# Reading a Helical Binder on Ribosomal Protein S8

The target is 30S ribosomal protein S8 from Archaea, a protein of the small ribosomal subunit that binds ribosomal RNA. The binder is a small helical protein of 85 residues.

Target sequence: MVQIDIISNMMSAIRNAEAVRKREVIIYPSSKFAIQILKLLKQEGYIEDFQVINDGRGNKLRILLNGSINDCKAIKPRFPVSRDSIHEYVRQYLPSREIGILIISTSKGIKTHKECIEENIGGVLVAYVY

Starting binder sequence: DDDDDWEFEFLRRQLEKRIRYAARRDRELYLVMRRLYRAVMQGEDLSEEDFRAMRKYRGDPDAKRFLKLFKILARKKKKRRKKKQ

Computed backbone of the complex, before any changes:
Amino acid sequence: MVQIDIISNMMSAIRNAEAVRKREVIIYPSSKFAIQILKLLKQEGYIEDFQVINDGRGNKLRILLNGSINDCKAIKPRFPVSRDSIHEYVRQYLPSREIGILIISTSKGIKTHKECIEENIGGVLVAYVY
Amino acid sequence: DDDDDWEFEFLRRQLEKRIRYAARRDRELYLVMRRLYRAVMQGEDLSEEDFRAMRKYRGDPDAKRFLKLFKILARKKKKRRKKKQ
Repeated sequence: MVQIDIISNMMSAIRNAEAVRKREVIIYPSSKFAIQILKLLKQEGYIEDFQVINDGRGNKLRILLNGSINDCKAIKPRFPVSRDSIHEYVRQYLPSREIGILIISTSKGIKTHKECIEENIGGVLVAYVY
Repeated sequence: DDDDDWEFEFLRRQLEKRIRYAARRDRELYLVMRRLYRAVMQGEDLSEEDFRAMRKYRGDPDAKRFLKLFKILARKKKKRRKKKQ
């Protein structure tokens, strides 16, 4: 079994579940990083909710879907991005300037590309969603 | 302009998807979304009362997603009319 990036697996599971119109997906194992991404996705309206489930063997994440995601994927490698370089990645990964989000890990938490531009902060590129 | 057509179709499909999802969940939200969508697609003026009704749902992720997409579509439709005038 290959050691697996939790974020890559989570984003793939969400994309696959949305493609077949499932209402939920279960992710194991959880991580603090994954939870922060899910909080951002809920805040942006891409998922309905998520729940941390403690089943005595480790935490699982139950993600409630609302059909808002057309595509999502973890970006590898995690390129460093600055306020000035974000626009290049928007053009590369998002269908337009106004549709979708880049998920960026910053020193102040997980943020969208628009938040990074507004706050004049950089970070590392984690994923895209649209 | 091919990108603009693709963006309109994408936004249109996403808004219709949100309306269908709302129809199964909340009749009031469905009716407000449907009215907003029809008004923009037919070029009609938007009412403040319709937007006020959406504020009731400000914590609802589905309503948030609809409004974000709706505002983009409405702005693009307004630009198209100005260019043709």

Every structure and every verdict here comes from computation; nothing has been measured in an assay.

Where does the binder sit? Two of its helices do the touching. Helix 1 runs along the target's loops at N66 to S68 and P95 to I99, with N70 beside them. There the binder's W6 packs on P95, F10 on N70 and I99, and L11 on I99, while Q14, K17, R18 and Y21 supply hydrogen bonds. Helix 4 faces the target's E44 to Y46 and E98, using R65, K68, I72 and R75. The target's surface is mixed: acidic at E18, E44, E48 and E98, basic at R21, K22 and R23, with greasy patches between.

## 1. W6Y/I72P

Q: Good or bad for binding: W6Y/I72P? In the parent, here the starting design, W6 packs on the target's P95 from helix 1, and I72 packs on E98 from helix 4.

A: Bad, by prediction. The model no longer settles on a placement for the binder, so no new contacts can be read. Proline tends to disrupt a helix, which may be the trouble at 72, but the two replacements are not separated. The parent stays.

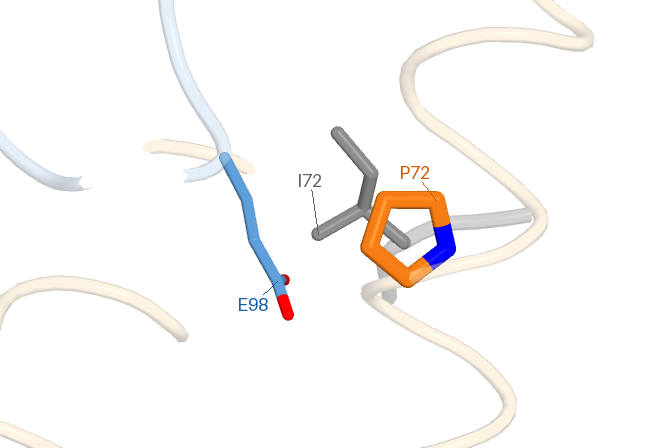
Close-up of I72P near the target's E98, with the old side chain gray, the new one orange and the target blue. Dashes in these pictures mark polar contacts in a single prediction; the text follows the consensus of the predictions, so the two can differ.

## 2. E7N/Q14H/R18T

Q: Does E7N/Q14H/R18T make the binder stick better to the target? All three sit on helix 1 and make hydrogen bonds: E7 to the target's S96, Q14 to N70, and R18 to S68 and the backbone of N66 and G67.

A: No, it is predicted to make binding worse. Again the binder has no dependable placement. Shorter or differently shaped polar groups may not replace those hydrogen bonds, though which replacement matters most is unknown. The parent stays.

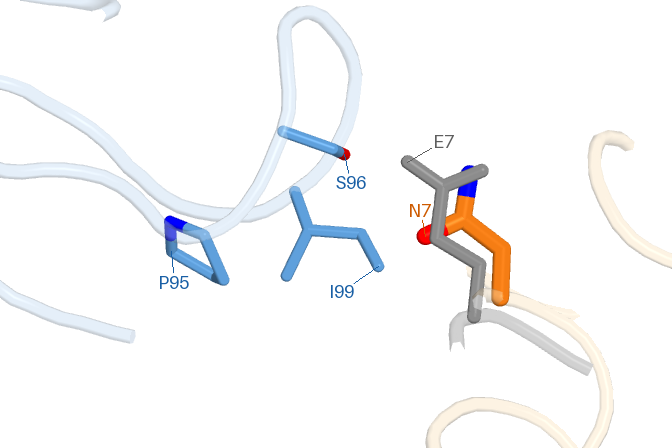
Close-up of E7N, laid onto the earlier design's pose, with the target's P95, S96 and I99.

## 3. D62N

Q: Is D62N likely to be harmful to binding? D62, near the start of helix 4, only grazes the target's N66.

A: No, it is likely beneficial, and by a large predicted margin. N62 grazes N66 just as D62 did. Elsewhere R18 now packs on the target's S68, while K17 loses its hydrogen bond and packing at G67. Asparagine is close to aspartate in size but carries no negative charge, which may suit a site with acidic E48 nearby; the contacts alone don't account for so large a gain. D62N is carried forward into the new parent.

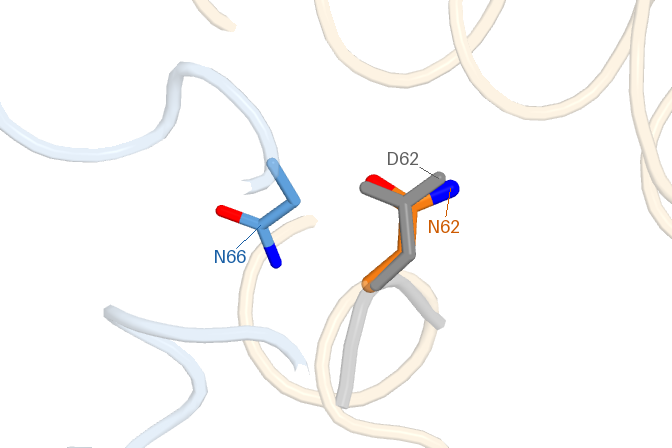
Close-up of D62N with the target's N66.

## 4. F10Y/I72V

Q: Does F10Y/I72V raise, lower or preserve binding to the target? F10 packs on the target's N70 and I99, and I72 packs on E98.

A: It lowers it, the prediction says. Y10 and V72 keep those same contacts, but the neighboring Q14 loses its hydrogen bond to N70. That loss may contribute, and neither replacement can be blamed alone. The parent stays.

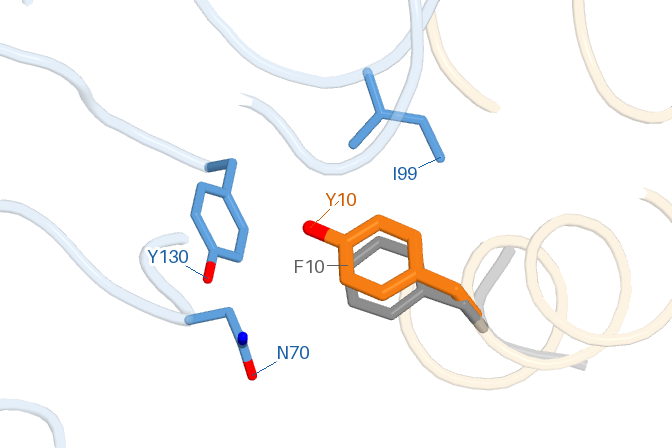
Close-up of F10Y with the target's N70, I99 and Y130.

## 5. D1S/R65Q

Q: Would D1S/R65Q hurt how this binder sticks to the target? D1, at the loose front end, has no lasting contact. R65, on helix 4, packs on the target's G45 and Y46 and hydrogen-bonds to Y46.

A: No, it should help, according to the model. S1 still touches nothing. Q65 hydrogen-bonds to the backbone of E44 and packs on G45, Y46 and S68, and K68 gains a hydrogen bond to the backbone of E44. Glutamine is uncharged yet can still hydrogen-bond, which may suit this spot, though the pair was only tried together. Both replacements are carried forward.

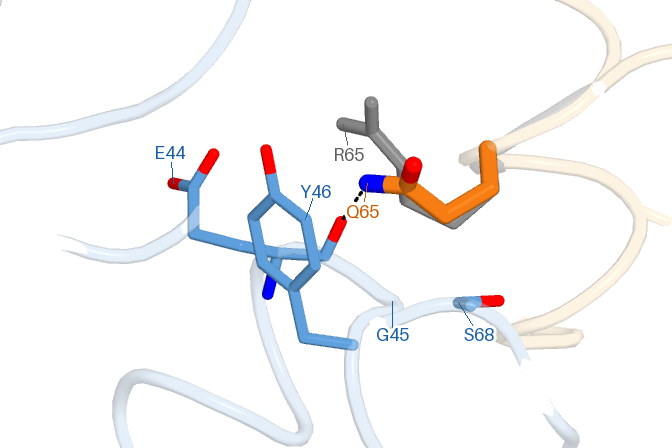
Close-up of R65Q with the target's E44, G45, Y46 and S68.

## 6. Y21H/I72V

Q: True or false: Y21H/I72V would cost the binder some of its binding to the target. Y21, on helix 1, packs on the target's N66 and hydrogen-bonds to E48; I72 packs on E98.

A: True, some binding is predicted to be lost. H21 still packs on N66 but no longer hydrogen-bonds to E48, while V72 keeps its contact with E98. The missing hydrogen bond is a plausible reason, though the replacements came together. The parent stays.

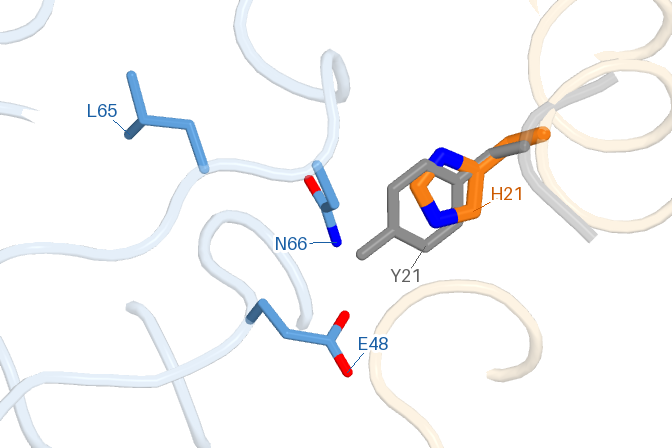
Close-up of Y21H with the target's E48, L65 and N66.

## 7. K17M/R75L

Q: Good or bad for binding: K17M/R75L? K17, on helix 1, brushes the target's G67 and N70. R75, on helix 4, forms a salt bridge with E98.

A: Bad, and the predicted drop is large. The binder's placement becomes unreliable. Leucine has no charge to pair with E98, which may explain part of the loss, but the share due to K17M can't be told. The parent stays.

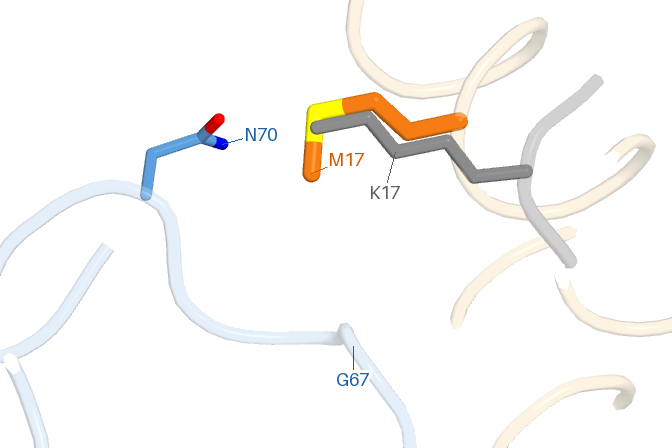
Close-up of K17M with the target's G67 and N70.

## 8. N62A

Q: What does N62A do to the binder's grip on the target? N62 grazes the target's N66 from the start of helix 4.

A: It weakens it, with a large predicted loss. A62 grazes E48 and N66. Around it, Y21 loses its hydrogen bond to E48 and R18 one to the backbone of G67, while K17 gains one to the backbone of I69. Alanine is as uncharged as asparagine, so charge can't be the difference; losing the polar amide may be. The parent stays.

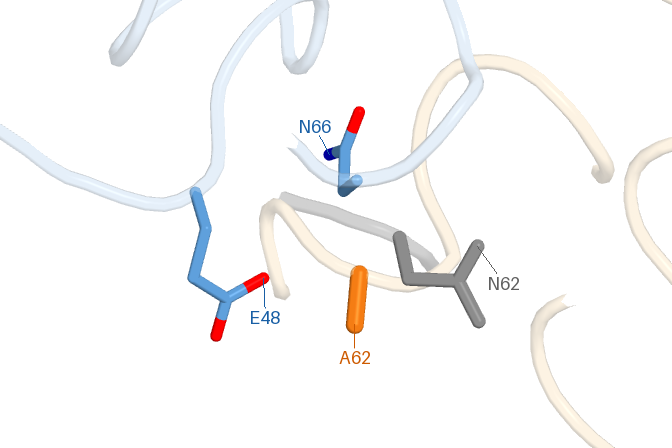
Close-up of N62A with the target's E48 and N66.

## 9. Q14R/I72R

Q: Is Q14R/I72R likely to be harmful to binding? Q14 hydrogen-bonds to the target's N70 from helix 1, and I72 packs on E98 from helix 4.

A: Yes, likely very harmful. No trustworthy placement remains. Arginine is longer than either old residue and charged, so it may fit poorly at one or both places; the result doesn't say which. The parent stays.

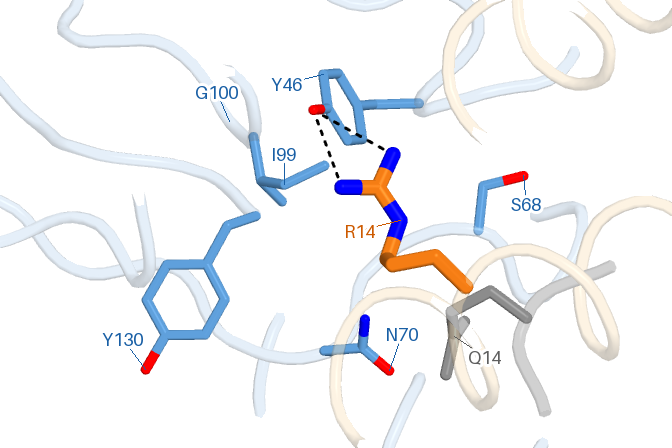
Close-up of Q14R with the target's Y46, S68, N70, I99, G100 and Y130.

## 10. Y21V

Q: Does Y21V raise, lower or preserve binding to the target? Y21 hydrogen-bonds to the target's E48 and packs on N66.

A: It lowers it, by a large predicted step. The model can't place this version with confidence. Valine has neither the ring nor the hydroxyl of tyrosine, and here the replacement stands alone, so the loss belongs to it. The parent stays.

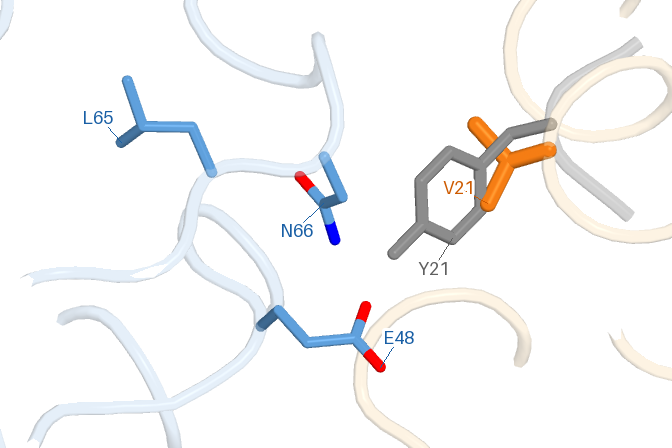
Close-up of Y21V with the target's E48, L65 and N66.

## 11. R18H

Q: Would R18H hurt how this binder sticks to the target? R18, on helix 1, packs on the target's S68 and hydrogen-bonds to it and to the backbone of N66 and G67.

A: Yes, it's predicted to hurt badly. H18 keeps only the packing on S68. The missing hydrogen bonds are a likely reason in this parent, but one replacement can't show what else position 18 might accept. The parent stays.

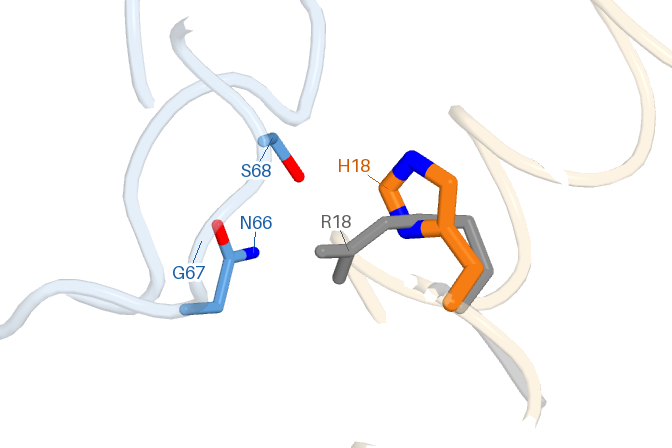
Close-up of R18H with the target's N66, G67 and S68.

## 12. D60E/P61A/K68S

Q: True or false: D60E/P61A/K68S would cost the binder some of its binding to the target. D60 sits close to the target's E48, a like charge. P61 packs on G45 and E48, and K68 pairs with E44 through a salt bridge and also hydrogen-bonds to its backbone.

A: True, and much of it, by prediction. E60 and S68 have no steady contact, and A61 only skims K42 and G45. Serine can't form K68's salt bridge, the clearest chemical loss, but the three replacements share the blame. The parent stays.

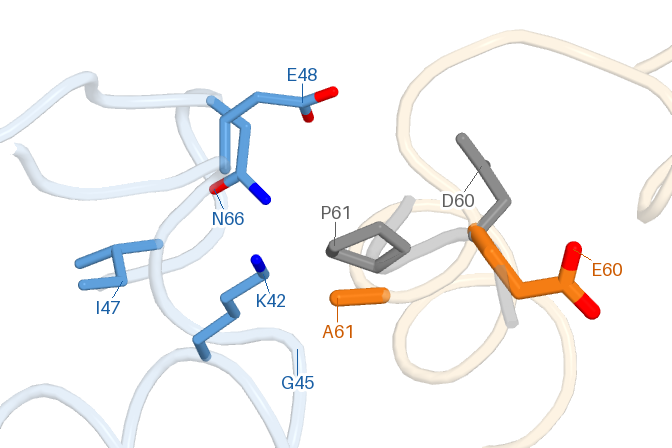
Close-up of P61A and D60E with the target's K42, G45, I47, E48 and N66.

## 13. E7P/K64Y

Q: Good or bad for binding: E7P/K64Y? E7, on helix 1, hydrogen-bonds to the target's S96 and packs on I99. K64, on helix 4, hydrogen-bonds to the backbone of Q43.

A: Bad, the model expects. P7 has no steady contact, and Y64 packs on E44 instead of bonding to Q43. Proline's poor fit in helices may matter at 7, but the pair isn't separated. The parent stays.

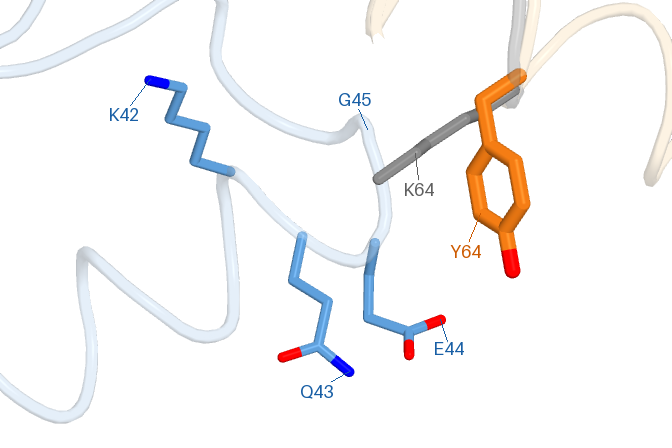
Close-up of K64Y with the target's K42, Q43, E44 and G45.

## 14. E7Y/L11M/R18Y

Q: Does E7Y/L11M/R18Y make the binder stick better? All are on helix 1: E7 bonds to the target's S96 and packs on I99, L11 packs on I99, and R18 packs on S68 and bonds to it and to the backbone of N66 and G67.

A: No, binding is predicted to be much worse. The binder's position is no longer defined. Two bulky rings may crowd the helix against the target, but nothing here isolates a culprit. The parent stays.

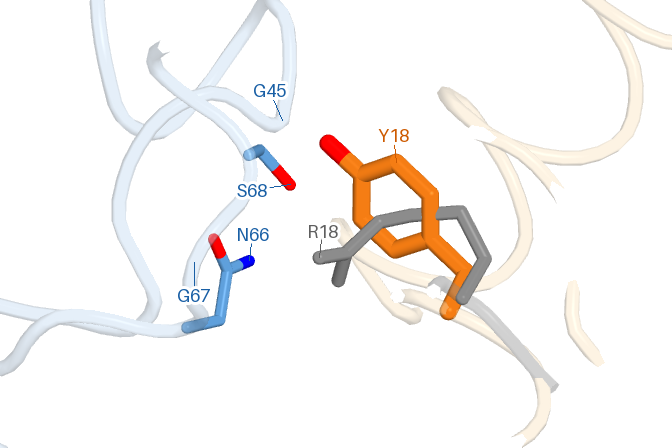
Close-up of R18Y, laid onto the earlier design's pose, with the target's G45, N66, G67 and S68.

## 15. Q65Y

Q: Is Q65Y likely to be harmful to binding? Q65 hydrogen-bonds to the backbone of the target's E44 and packs on G45, Y46 and S68.

A: Yes, likely very harmful. The predicted placement falls apart. Tyrosine is bulkier than glutamine and may not fit this close-packed spot. The parent stays.

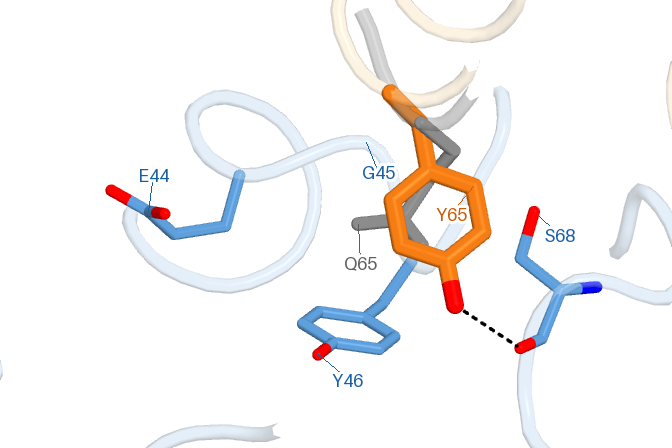
Close-up of Q65Y with the target's E44, G45, Y46 and S68.

## 16. P61G

Q: Does P61G raise, lower or preserve binding to the target? P61, at the start of helix 4, packs on the target's G45 and E48.

A: It roughly preserves it, by prediction. G61 merely skims G45 and N66, so the proline's packing seems to contribute little. With no gain, the parent stays.

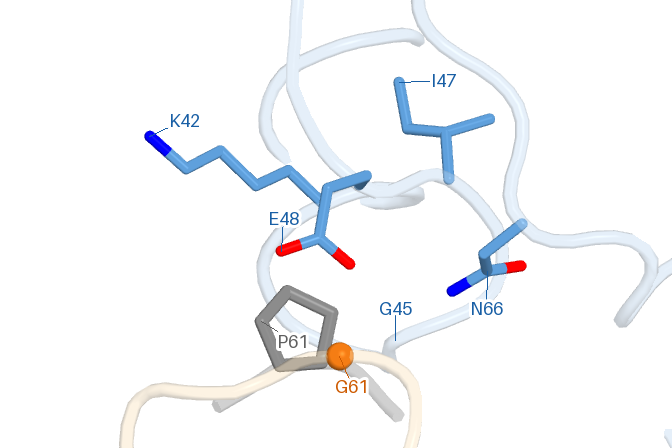
Close-up of P61G with the target's K42, G45, I47, E48 and N66.

## 17. E7L/R18I/N62A

Q: Would E7L/R18I/N62A hurt how this binder sticks to the target? E7 bonds to the target's S96 and packs on I99; R18 packs on S68 and bonds to it and to the backbone of N66 and G67; N62 grazes N66.

A: No, it should help, the model says. L7 just skims I99, I18 packs on S68, and A62 packs on N66. Q14 now bonds to the backbone of G67 and K17 to that of E18, while Y21 loses its bond to E48. The new bonds may offset those lost, but no single replacement earns the credit. All three are carried forward.

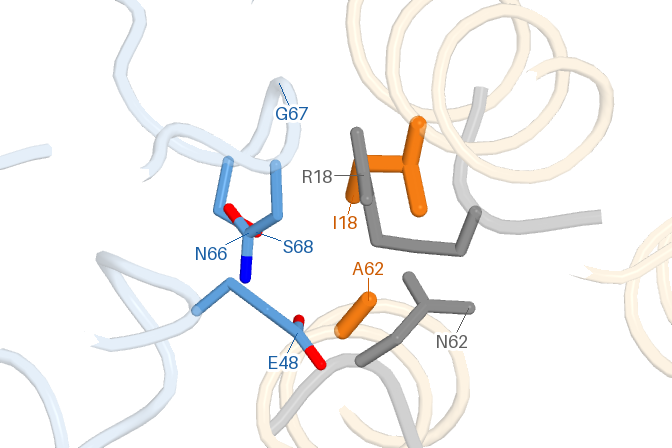
Close-up of R18I and N62A with the target's E48, N66, G67 and S68.

## 18. F10M/R20E

Q: True or false: F10M/R20E would cost the binder some of its binding. F10 packs on the target's N70, I99 and Y130; R20 sits near R21, a like charge.

A: False; binding is predicted to hold about level. M10 keeps those contacts and adds P95, and E20 forms a salt bridge with R21. These look like improvements, yet the contacts don't explain why no gain follows. The parent stays.

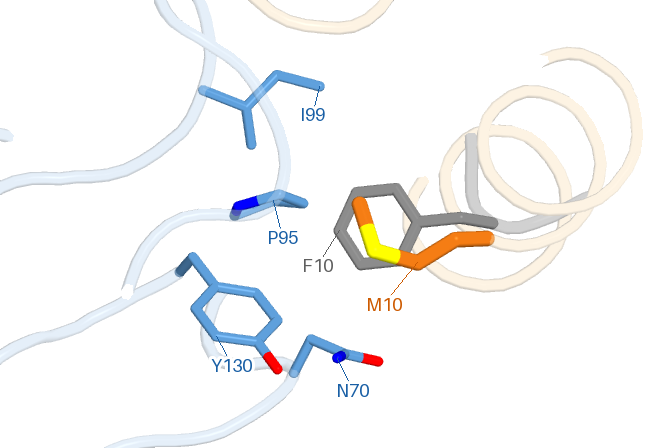
Close-up of F10M with the target's N70, P95, I99 and Y130.

## 19. K17R/Y21V

Q: Good or bad for binding: K17R/Y21V? K17 forms a salt bridge with the target's E18 and hydrogen-bonds to the backbone of E18 and I69. Y21 packs on R21, K22, L65, N66 and G67 and bonds to the backbone of K22.

A: Bad, by prediction. R17 keeps its salt bridge and hydrogen bonds, but V21 packs only on N66 and G67 and loses the bond to K22. Valine's smaller, nonpolar side chain is the likelier reason, though the pair came together. The parent stays.

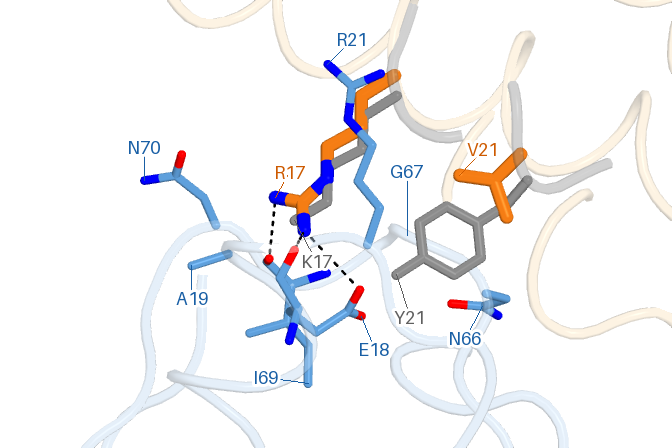
Close-up of K17R and Y21V with the target's E18, A19, R21, N66, G67, I69 and N70.

## The final design

The best design is the parent from step 17, predicted to bind far better than the start. It carries D1S, E7L, R18I and R65Q, with alanine at 62, where the start had aspartate.

Final binder sequence: SDDDDWLFEFLRRQLEKIIRYAARRDRELYLVMRRLYRAVMQGEDLSEEDFRAMRKYRGDPAAKQFLKLFKILARKKKKRRKKKQ

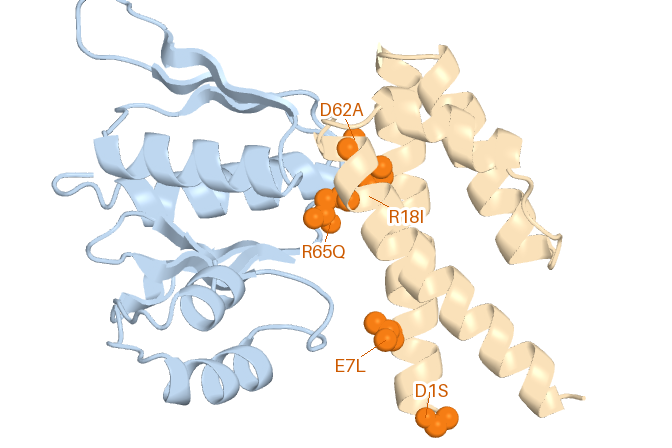
The whole final complex, target pale blue and binder pale orange, with side chains that differ from the start as orange spheres.

## What this target wants from a binder

On helix 1, the predictions favor tyrosine at 21, the best-supported lesson: valine alone costs a great deal, and histidine and valine also do worse in company. Greasy side chains suit 6 and 10, against the target's P95, N70 and I99; methionine at 10 seems tolerable. Glutamine at 14 and lysine at 17 serve well, but their replacements were never tested alone.

On helix 4, glutamine suits 65, and tyrosine there is costly. Positive charges at 68 and 75 can pair with the target's E44 and E98, and isoleucine at 72 is the safe choice, though evidence at all three comes from combined replacements. Position 61 tolerates glycine.

Positions 18 and 62 depend on their surroundings. Histidine at 18 and alanine at 62 each fail alone in the earlier parent, yet isoleucine and alanine there belong to the best design, alongside leucine at 7. Aspartate at 62 is best avoided, since asparagine is predicted to do far better in its place.

The broad advice is to keep the ring and hydroxyl at 21, match positive side chains to the target's acidic residues, avoid bulk at 65, and be wary of proline within the contacting helices.